The target is an ArsR family transcriptional regulator from an unclassified Halobellus.

Target sequence: MGTEAGRDVASTVTNSARKELLRVFKRTTDPVLTAPEVAEELDITQQAAHKKLQAAHKEGEIRRKKVGASAVVWWTDESCPDYVSDSA

Starting nanobody, numbered sequentially along the chain: EVQLVESGGGLVRAGGSLRLSCAASLRPPGLLVYSGGWFRQDPGKEREFVAAINFLNGRTSYPDSVKGRFTISKDNARNAVYLQMNNLKPEDTAVYYCAVKVYDVTTKRLYTYWGQGTQVTVSS

Folding the sequences together gives this model.
């Protein structure tokens, strides 16, 4: 089992995991999600969810912002509510 | 727990410019402004949409009546919304209202808050 074969398998799993993560954002009606909420949707640990979120952020697929002292929120450009969803 | 402070209105001659500002103070932590907008109302008329900006992705929207003349912008750090109004016309005379949409990350509740309004008067 060579290094190249191991990298190919890890890359395939990473792509599938990334698609699953992005589907969470497509399904949500909330403007943003937190790592605990993503963890709940994917049935994984919060640490694993945060790692997936950070990876997707590094790739430019999702955005993040710190809210208050300790909360971090995540979103995609497509998942956040549009101002036109109601009369405001 | 959200307070809006509007400023920047006044009297200006047609063809002139004004810049409106609206800053939101958020208490407690965990509140996120995700949308901001400006609306205007003449006496005896319905409130009219003027401009909106999505704080999360930066998308903007304008009706044809102001497109190309008005520019909405934001400052995420200050939770502020601005409206640059150029080439003003007498029909732009109105009370202008700031609105912000706020998401409480903890309770997952959505709120809309309105400013008190600021008068803009455009003389010929």
């Amino acid at each position: 089992m060579g290094t190249e074969a191991g990298r190919d398998v890890a890359s395939t799993v990473t792509n599938s995991a990334r698609k699953e993560l992005l589907r969470v954002f497509k399904r949500t009606t909330d403007p943003v999600l937190t790592a605990p909420e993503v963890a709940e949707e994917l049935d994984i640990t919060q640490q694993a969810a945060h790692k997936k979120l950070q990876a997707a952020h590094k790739e430019g697929e999702i955005r993040r912002k710190k809210v208050g002292a300790s909360a971090v929120v995540w979103w995609t450009d497509e998942s956040c509510p549009d101002y036109v969803s109601d009369s405001a | 727990e959200v307070q809006l402070v509007e400023s920047g209105g006044g009297l200006v001659r047609a063809g002139g410019s004004l810049r409106l500002s609206c800053a939101a103070s958020l208490r407690p932590p965990g509140l996120l402004v995700y949308s901001g907008g400006w609306f205007r109302q003449d006496p005896g008329k319905e409130r009219e949409f003027v401009a909106a900006i999505n704080f999360l992705n930066g998308r903007t929207s304008y009706p044809d009546s102001v497109k190309g003349r008005f520019t909405i912008s934001k400052d995420n750090a200050r939770n502020a919304v601005y409206l640059q109004m150029n080439n003003l016309k007498p029909e732009d005379t109105a009370v202008y209202y700031c609105a912000v949409k706020v998401y409480d990350v903890t309770t997952k509740r959505l709120y809309t808050y309105w400013g008190q309004g600021t008068q803009v008067t455009v003389s010929s």

All structures and binding effects here are computational predictions, not experimental measurements.

## Variant 1: L56N/R59K

In the binder's CDR2, L56 packs against target P31, V32, W75 and C80, and its backbone hydrogen-bonds to W75. Binder R59 only grazes target D82 and Y83. What does L56N/R59K do?

Prediction: The variant is predicted to bind much worse, with no reliable pose. Polar asparagine probably suits this hydrophobic patch poorly, though either change could contribute.

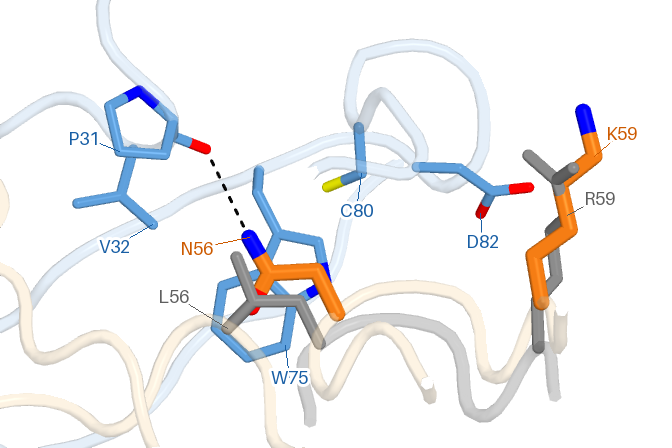
L56N/R59K near target P31, V32, W75, C80 and D82, with old side chains gray, new ones orange and target residues blue. These views use one predicted model apiece and draw its polar contacts as dashes; the text follows the consensus of the predictions, so the two can differ.

## Variant 2: P29R/L32D

In CDR1, binder P29 rests on target G68, and binder L32 on target V32, K65 and V67. How does P29R/L32D fare?

Prediction: The predicted effect is strongly negative, and the binder cannot be placed with confidence. Burying aspartate against valines is a plausible cost, but the arginine may also matter.

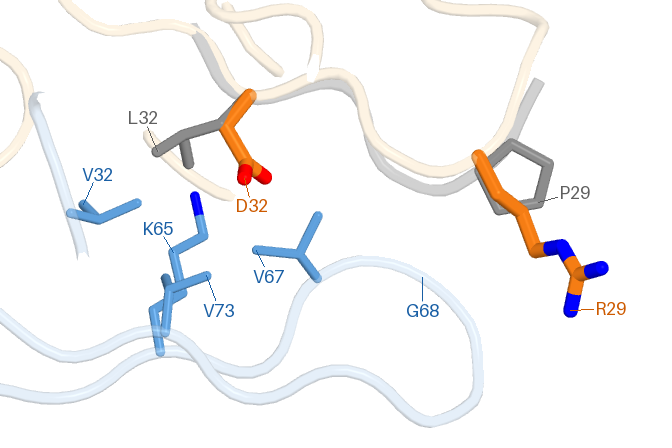
P29R/L32D overlaid on the parent's pose, near target V32, K65, V67 and G68.

## Variant 3: G30I/L110I

Binder G30 brushes target V67, while L110 in CDR3 has no lasting contact. What comes of G30I/L110I?

Prediction: The pair is predicted to be harmless but no improvement, so it is not kept. I30 skims target V67 and A71, and I110 skims target P31. Both seem too peripheral to bury much surface.

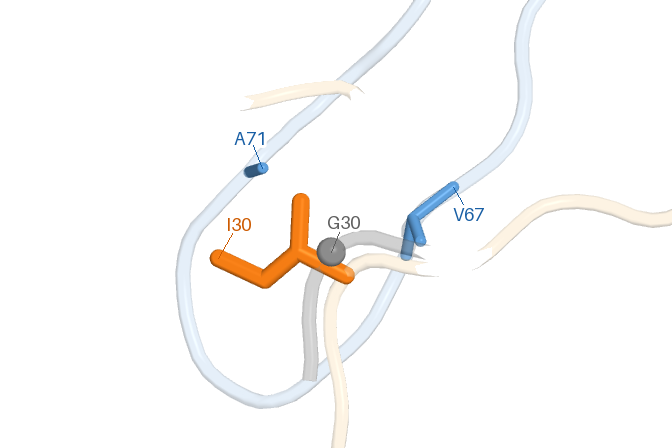
G30I beside target V67 and A71.

## Variant 4: P29D/G30A

Binder P29 lies against target G68, with G30 at the edge of target V67. What happens with P29D/G30A?

Prediction: This variant is predicted to bind better and becomes the parent sequence. D29 and A30 touch the same residues as their predecessors, so the contacts do not explain the gain, and neither change can be credited alone.

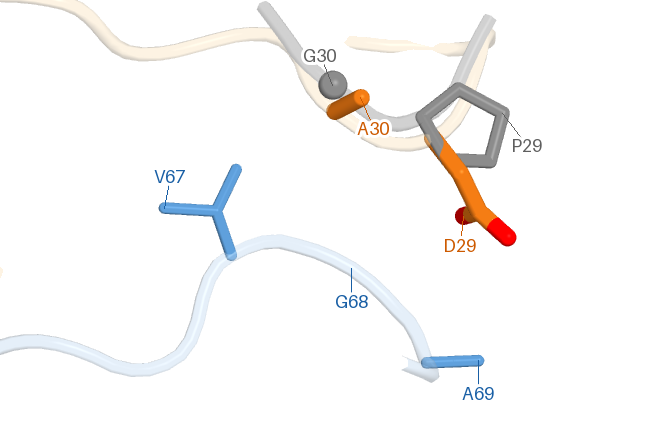
P29D/G30A beside target V67, G68 and A69.

## Variant 5: V105I

In CDR3, binder V105 packs against V73 on a target strand. Does the extra carbon of V105I matter?

Prediction: Predicted binding is about the same, and valine stays. I105 reaches target V67 as well as V73, but the added contact apparently counts for little.

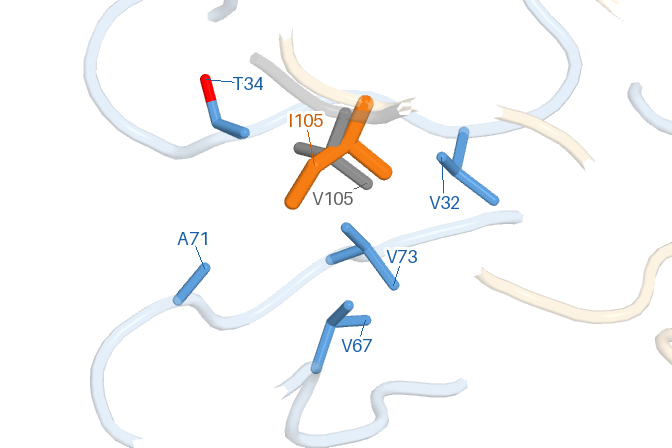
V105I among target V32, T34, V67, A71 and V73.

## Variant 6: L31V/Y34N

In CDR1, binder L31 grazes target V67, and Y34 packs against target P31 and Y83. What follows from L31V/Y34N?

Prediction: The pair is predicted to be harmful and is dropped. V31 remains marginal, N34 hardly reaches target P31, and binder L32 loses target V32 and K65. Removing the ring may loosen the loop's seating, although the changes are not separated.

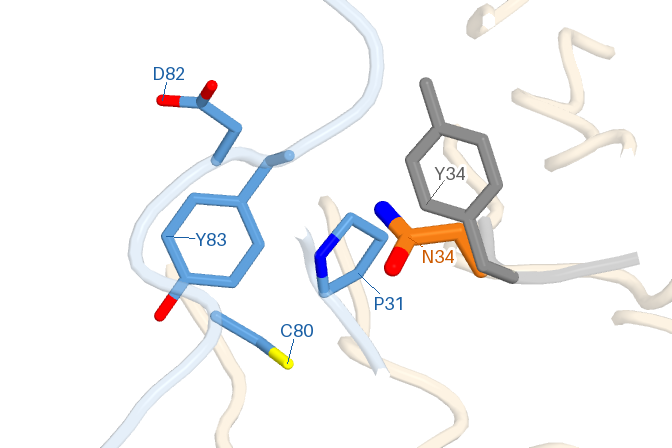
Y34N near target P31, C80, D82 and Y83.

## Variant 7: L31K/N54S

Binder L31 is at the fringe of target V67, and N54 in CDR2 currently rests on target V84. How does L31K/N54S compare?

Prediction: It is predicted to bind worse, leaving the parent sequence in place. K31 stays peripheral, S54 only brushes target C80, and binder L32 loses target V32. Serine may be too short here, or lysine may unsettle CDR1.

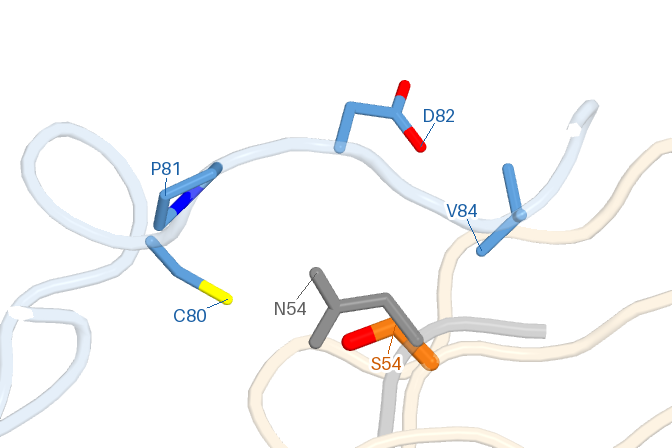
N54S near target C80, P81, D82 and V84.

## Variant 8: N57R/K101Q

In CDR2, binder N57 packs on target D77 and hydrogen-bonds to its backbone. K101 in CDR3 skims target Y83, D86 and A88. What is the effect of N57R/K101Q?

Prediction: The predicted effect is negative, so neither change is kept. R57 adds a salt bridge to target D82 and a hydrogen bond to the C80 backbone, while Q101 meets target V84. However, binder L56 loses target P31, V32 and its bond to W75, which may outweigh those gains.

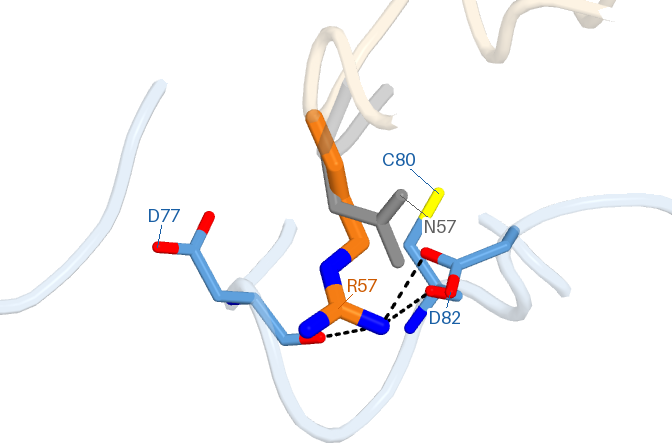
N57R beside target D77, C80 and D82.

## Variant 9: S35N

Binder S35 in CDR1 makes only glancing contact with target Y83 and V84. What does S35N bring?

Prediction: The change is predicted to be helpful and joins the parent sequence. N35 hydrogen-bonds to the backbone of target P81 and packs against D82 and Y83. Binder N54 and R59 also engage target D82, by hydrogen bond and salt bridge respectively. The longer amide probably helps hold this target loop in place.

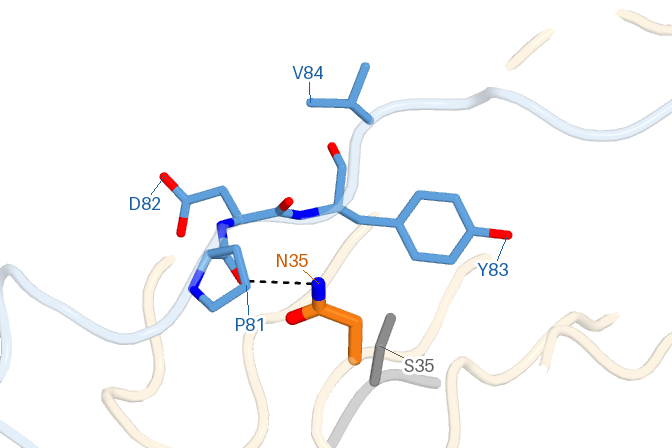
S35N beside target P81, D82, Y83 and V84.

## Variant 10: K108R/L110S

In CDR3, binder K108 forms a salt bridge with E37 on a target helix, and L110 now rests on target P31. Where does K108R/L110S lead?

Prediction: Binding is predicted to be better, and both changes are carried forward. R108 bridges to target D30 as well as E37, while S110 makes no steady contact. Binder Y103 gains a hydrogen bond to target D30, and binder D29 a backbone bond to target G68. Arginine's broad charged group plausibly spans the acids, though serine may share the credit.

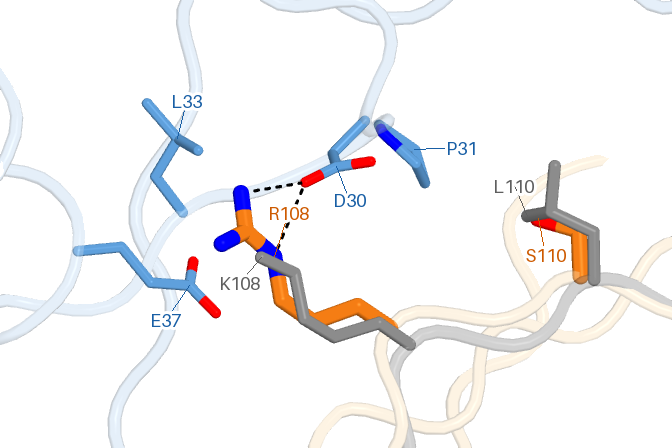
K108R/L110S near target D30, P31, L33 and E37.

## Variant 11: N57T/Y103S

Binder N57 bonds to the backbone of target D77. Binder Y103 in CDR3 hydrogen-bonds to target D30 and covers D30, P31 and V32. How does N57T/Y103S turn out?

Prediction: The variant is predicted to bind worse and is set aside. T57 still touches target D77 but loses the bond, and S103 scarcely reaches target P31. Either loss could be responsible.

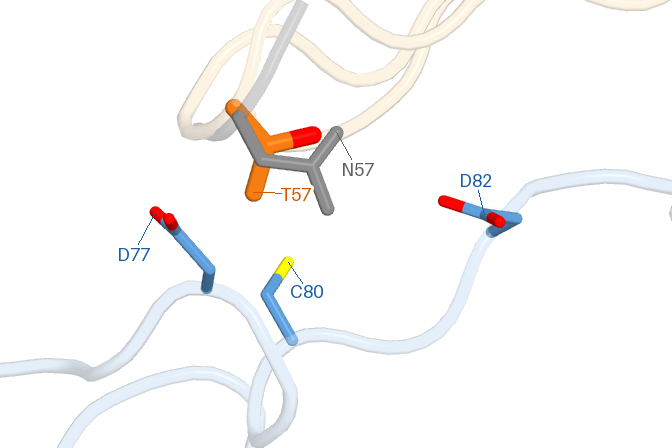
N57T near target D77, C80 and D82.

## Variant 12: L56K/K101S

Binder L56 now packs on target W75 and C80, with its backbone bonded to W75. Binder K101 lies against target Y83. What does L56K/K101S yield?

Prediction: The pair is predicted to be very harmful and is not kept. K56 retains W75 and bonds to the backbone of target P31, but leaves C80. S101 only grazes target Y83 and V84, and binder R59 loses its salt bridge. The new hydrogen bond seems a poor trade for the lost packing.

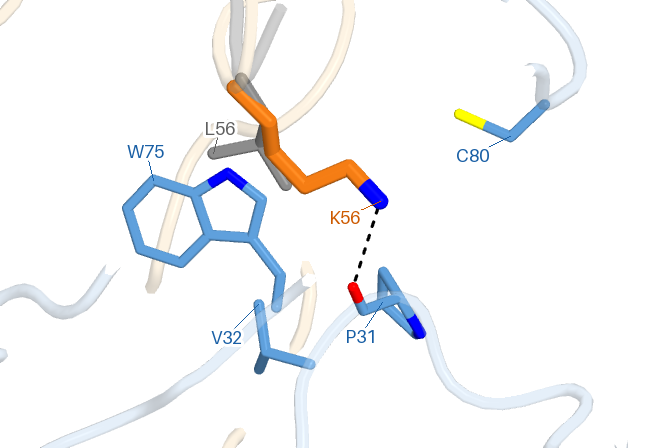
L56K among target P31, V32, W75 and C80.

## Variant 13: G36N/L56K

Binder G36 sits at the margin of target Y83, and L56 against target W75 and C80. What about G36N/L56K?

Prediction: The predicted effect is strongly negative, and the parent sequence stands. N36 finds no steady partner. K56 bonds to the backbone of target P31 but loses C80 and the bond to W75, while binder N35 and N54 lose their bonds to the target backbone. Lysine is common to this variant and the previous one, suggesting that charge is unwelcome here, though it is not tested alone.

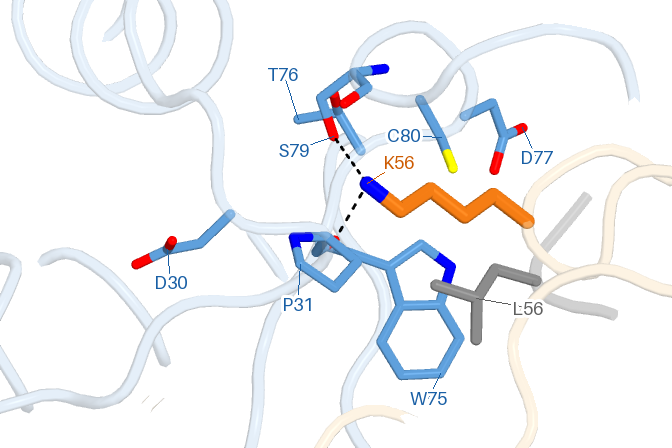
L56K near target D30, P31, W75, D77 and C80.

## Variant 14: D29R/Y103I

Binder D29 packs on target G68 and bonds to the backbone of G68 and A69, while Y103 covers target D30, P31 and V32. What results from D29R/Y103I?

Prediction: This variant is predicted to bind much worse and is dropped. The pose shifts, R29 has no lasting contact, and I103 keeps only target P31. Weakening CDR1 and CDR3 together probably lets the binder slide.

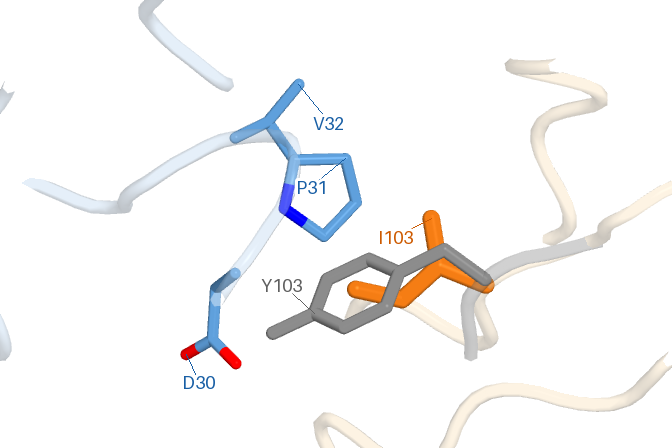
Y103I near target D30, P31 and V32.

## Variant 15: A52V/N54I

In CDR2, binder A52 touches target Y83, and N54 hydrogen-bonds to target D82 and the C80 backbone. How does the more hydrophobic A52V/N54I perform?

Prediction: It is predicted to be harmful, so the parent sequence is unchanged. V52 keeps target Y83 and I54 packs on target C80, but isoleucine's side chain cannot hydrogen-bond. Binder N35 also loses its bond to target P81. The polar network probably matters more than added bulk.

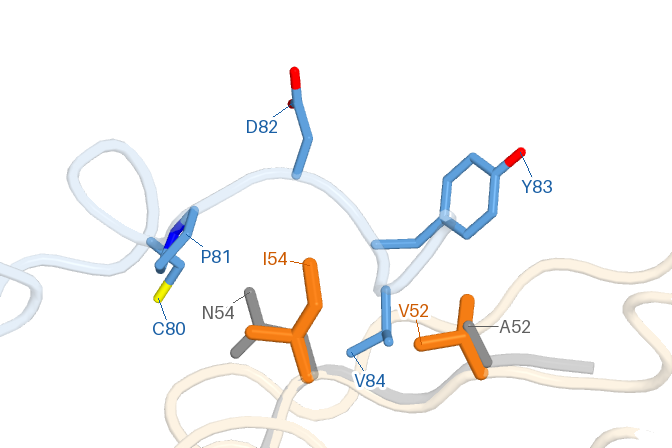
A52V/N54I beside target C80, P81, D82, Y83 and V84.

## Variant 16: L31Y/Y34I

Binder L31 brushes target V67, and Y34 now packs against target P31 and C80. What does L31Y/Y34I do?

Prediction: Binding is predicted to be far worse, with no dependable pose, and the pair is discarded. Isoleucine may not replace the ring's reach, or tyrosine at 31 may distort CDR1.

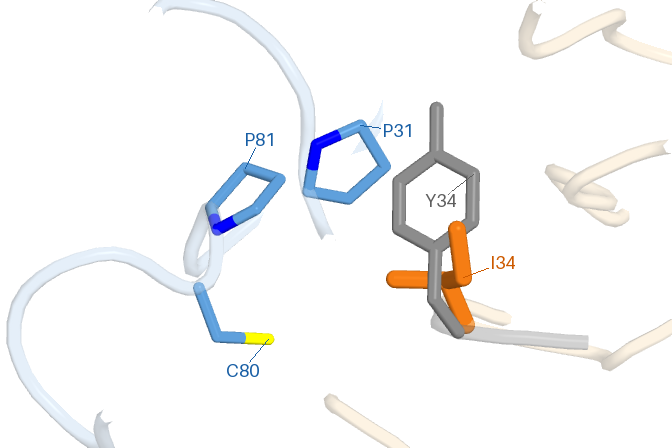
Y34I near target P31, C80 and P81.

## Variant 17: L31Q

Binder L31 has only its faint contact with target V67. What is the effect of L31Q alone?

Prediction: The predicted effect is negative, and leucine stays. Q31 still grazes V67, but binder D29 loses its backbone bond to target G68. Leucine may support the shape of CDR1, so its replacement could have contributed to the earlier paired losses too.

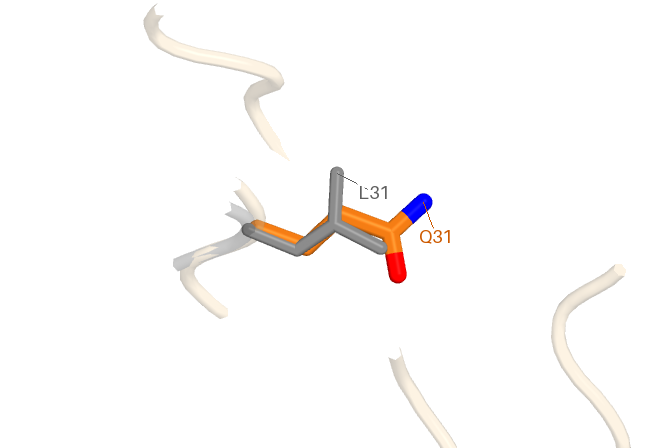
L31Q, with no target residue near enough to be drawn.

## Variant 18: Y103L

Binder Y103 hydrogen-bonds to target D30 and lies over D30, P31 and V32. How does Y103L fare by itself?

Prediction: The change is predicted to be very harmful and is not kept. L103 only skims target P31 and V32, and the hydrogen bond disappears. The site appears to need tyrosine's ring, its hydroxyl or both, consistent with the serine and isoleucine variants.

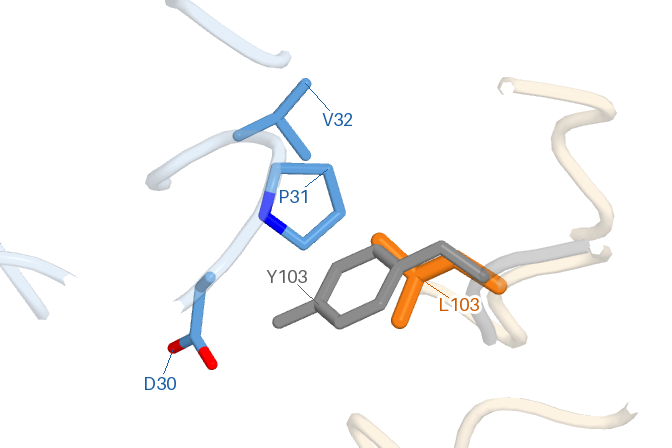
Y103L near target D30, P31 and V32.

## Variant 19: N35V

Binder N35 bonds to the backbone of target P81 and packs on Y83. What happens with N35V?

Prediction: The variant is predicted to bind worse, so asparagine remains. V35 keeps target Y83 but loses the bond, and binder N54 loses its bonds to target C80 and D82. Asparagine outperforms both serine and valine, suggesting that reach and polarity are needed together.

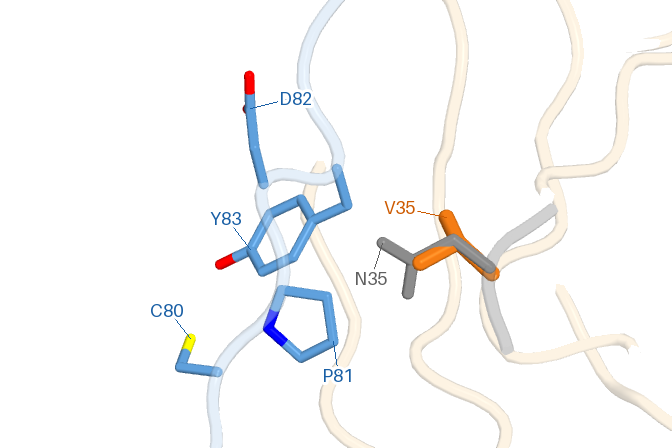
N35V beside target C80, P81, D82 and Y83.

## What the predictions favor

The best design comes from variant 10 and carries P29D/G30A/S35N/K108R/L110S. It is predicted to bind far better than the starting nanobody, with a confidently modelled interface.

Final sequence: EVQLVESGGGLVRAGGSLRLSCAASLRPDALLVYNGGWFRQDPGKEREFVAAINFLNGRTSYPDSVKGRFTISKDNARNAVYLQMNNLKPEDTAVYYCAVKVYDVTTRRSYTYWGQGTQVTVSS

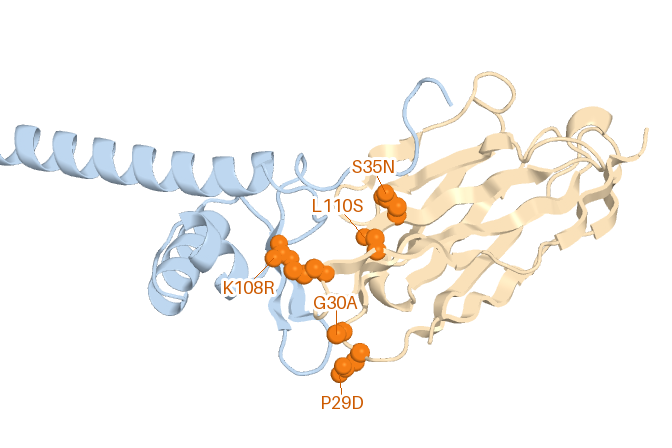
The final complex, with the target pale blue, the binder pale orange and side chains that differ from the start as orange spheres.

Around target P31, V32, W75 and C80, the predictions favor aromatic and hydrophobic packing: tyrosine at binder 103, which also bonds to target D30, tyrosine at 34, and leucines at 32 and 56. Only Y103 among these is tested alone.

The target stretch from D77 to Y83 favors polar partners, especially asparagine at binder 35, supported by N54, N57 and R59. Target D30 and E37 pair with arginine at binder 108, and target G68 and A69 with aspartate at binder 29, although both arrive alongside another change.

The predictions argue against replacing binder Y103, placing polar or charged side chains at 32 or 56, putting arginine at 29, or making 35 or 54 hydrophobic. Binder L31 is best retained despite its slight contact, while extra bulk at 30 or 105 shows no predicted benefit.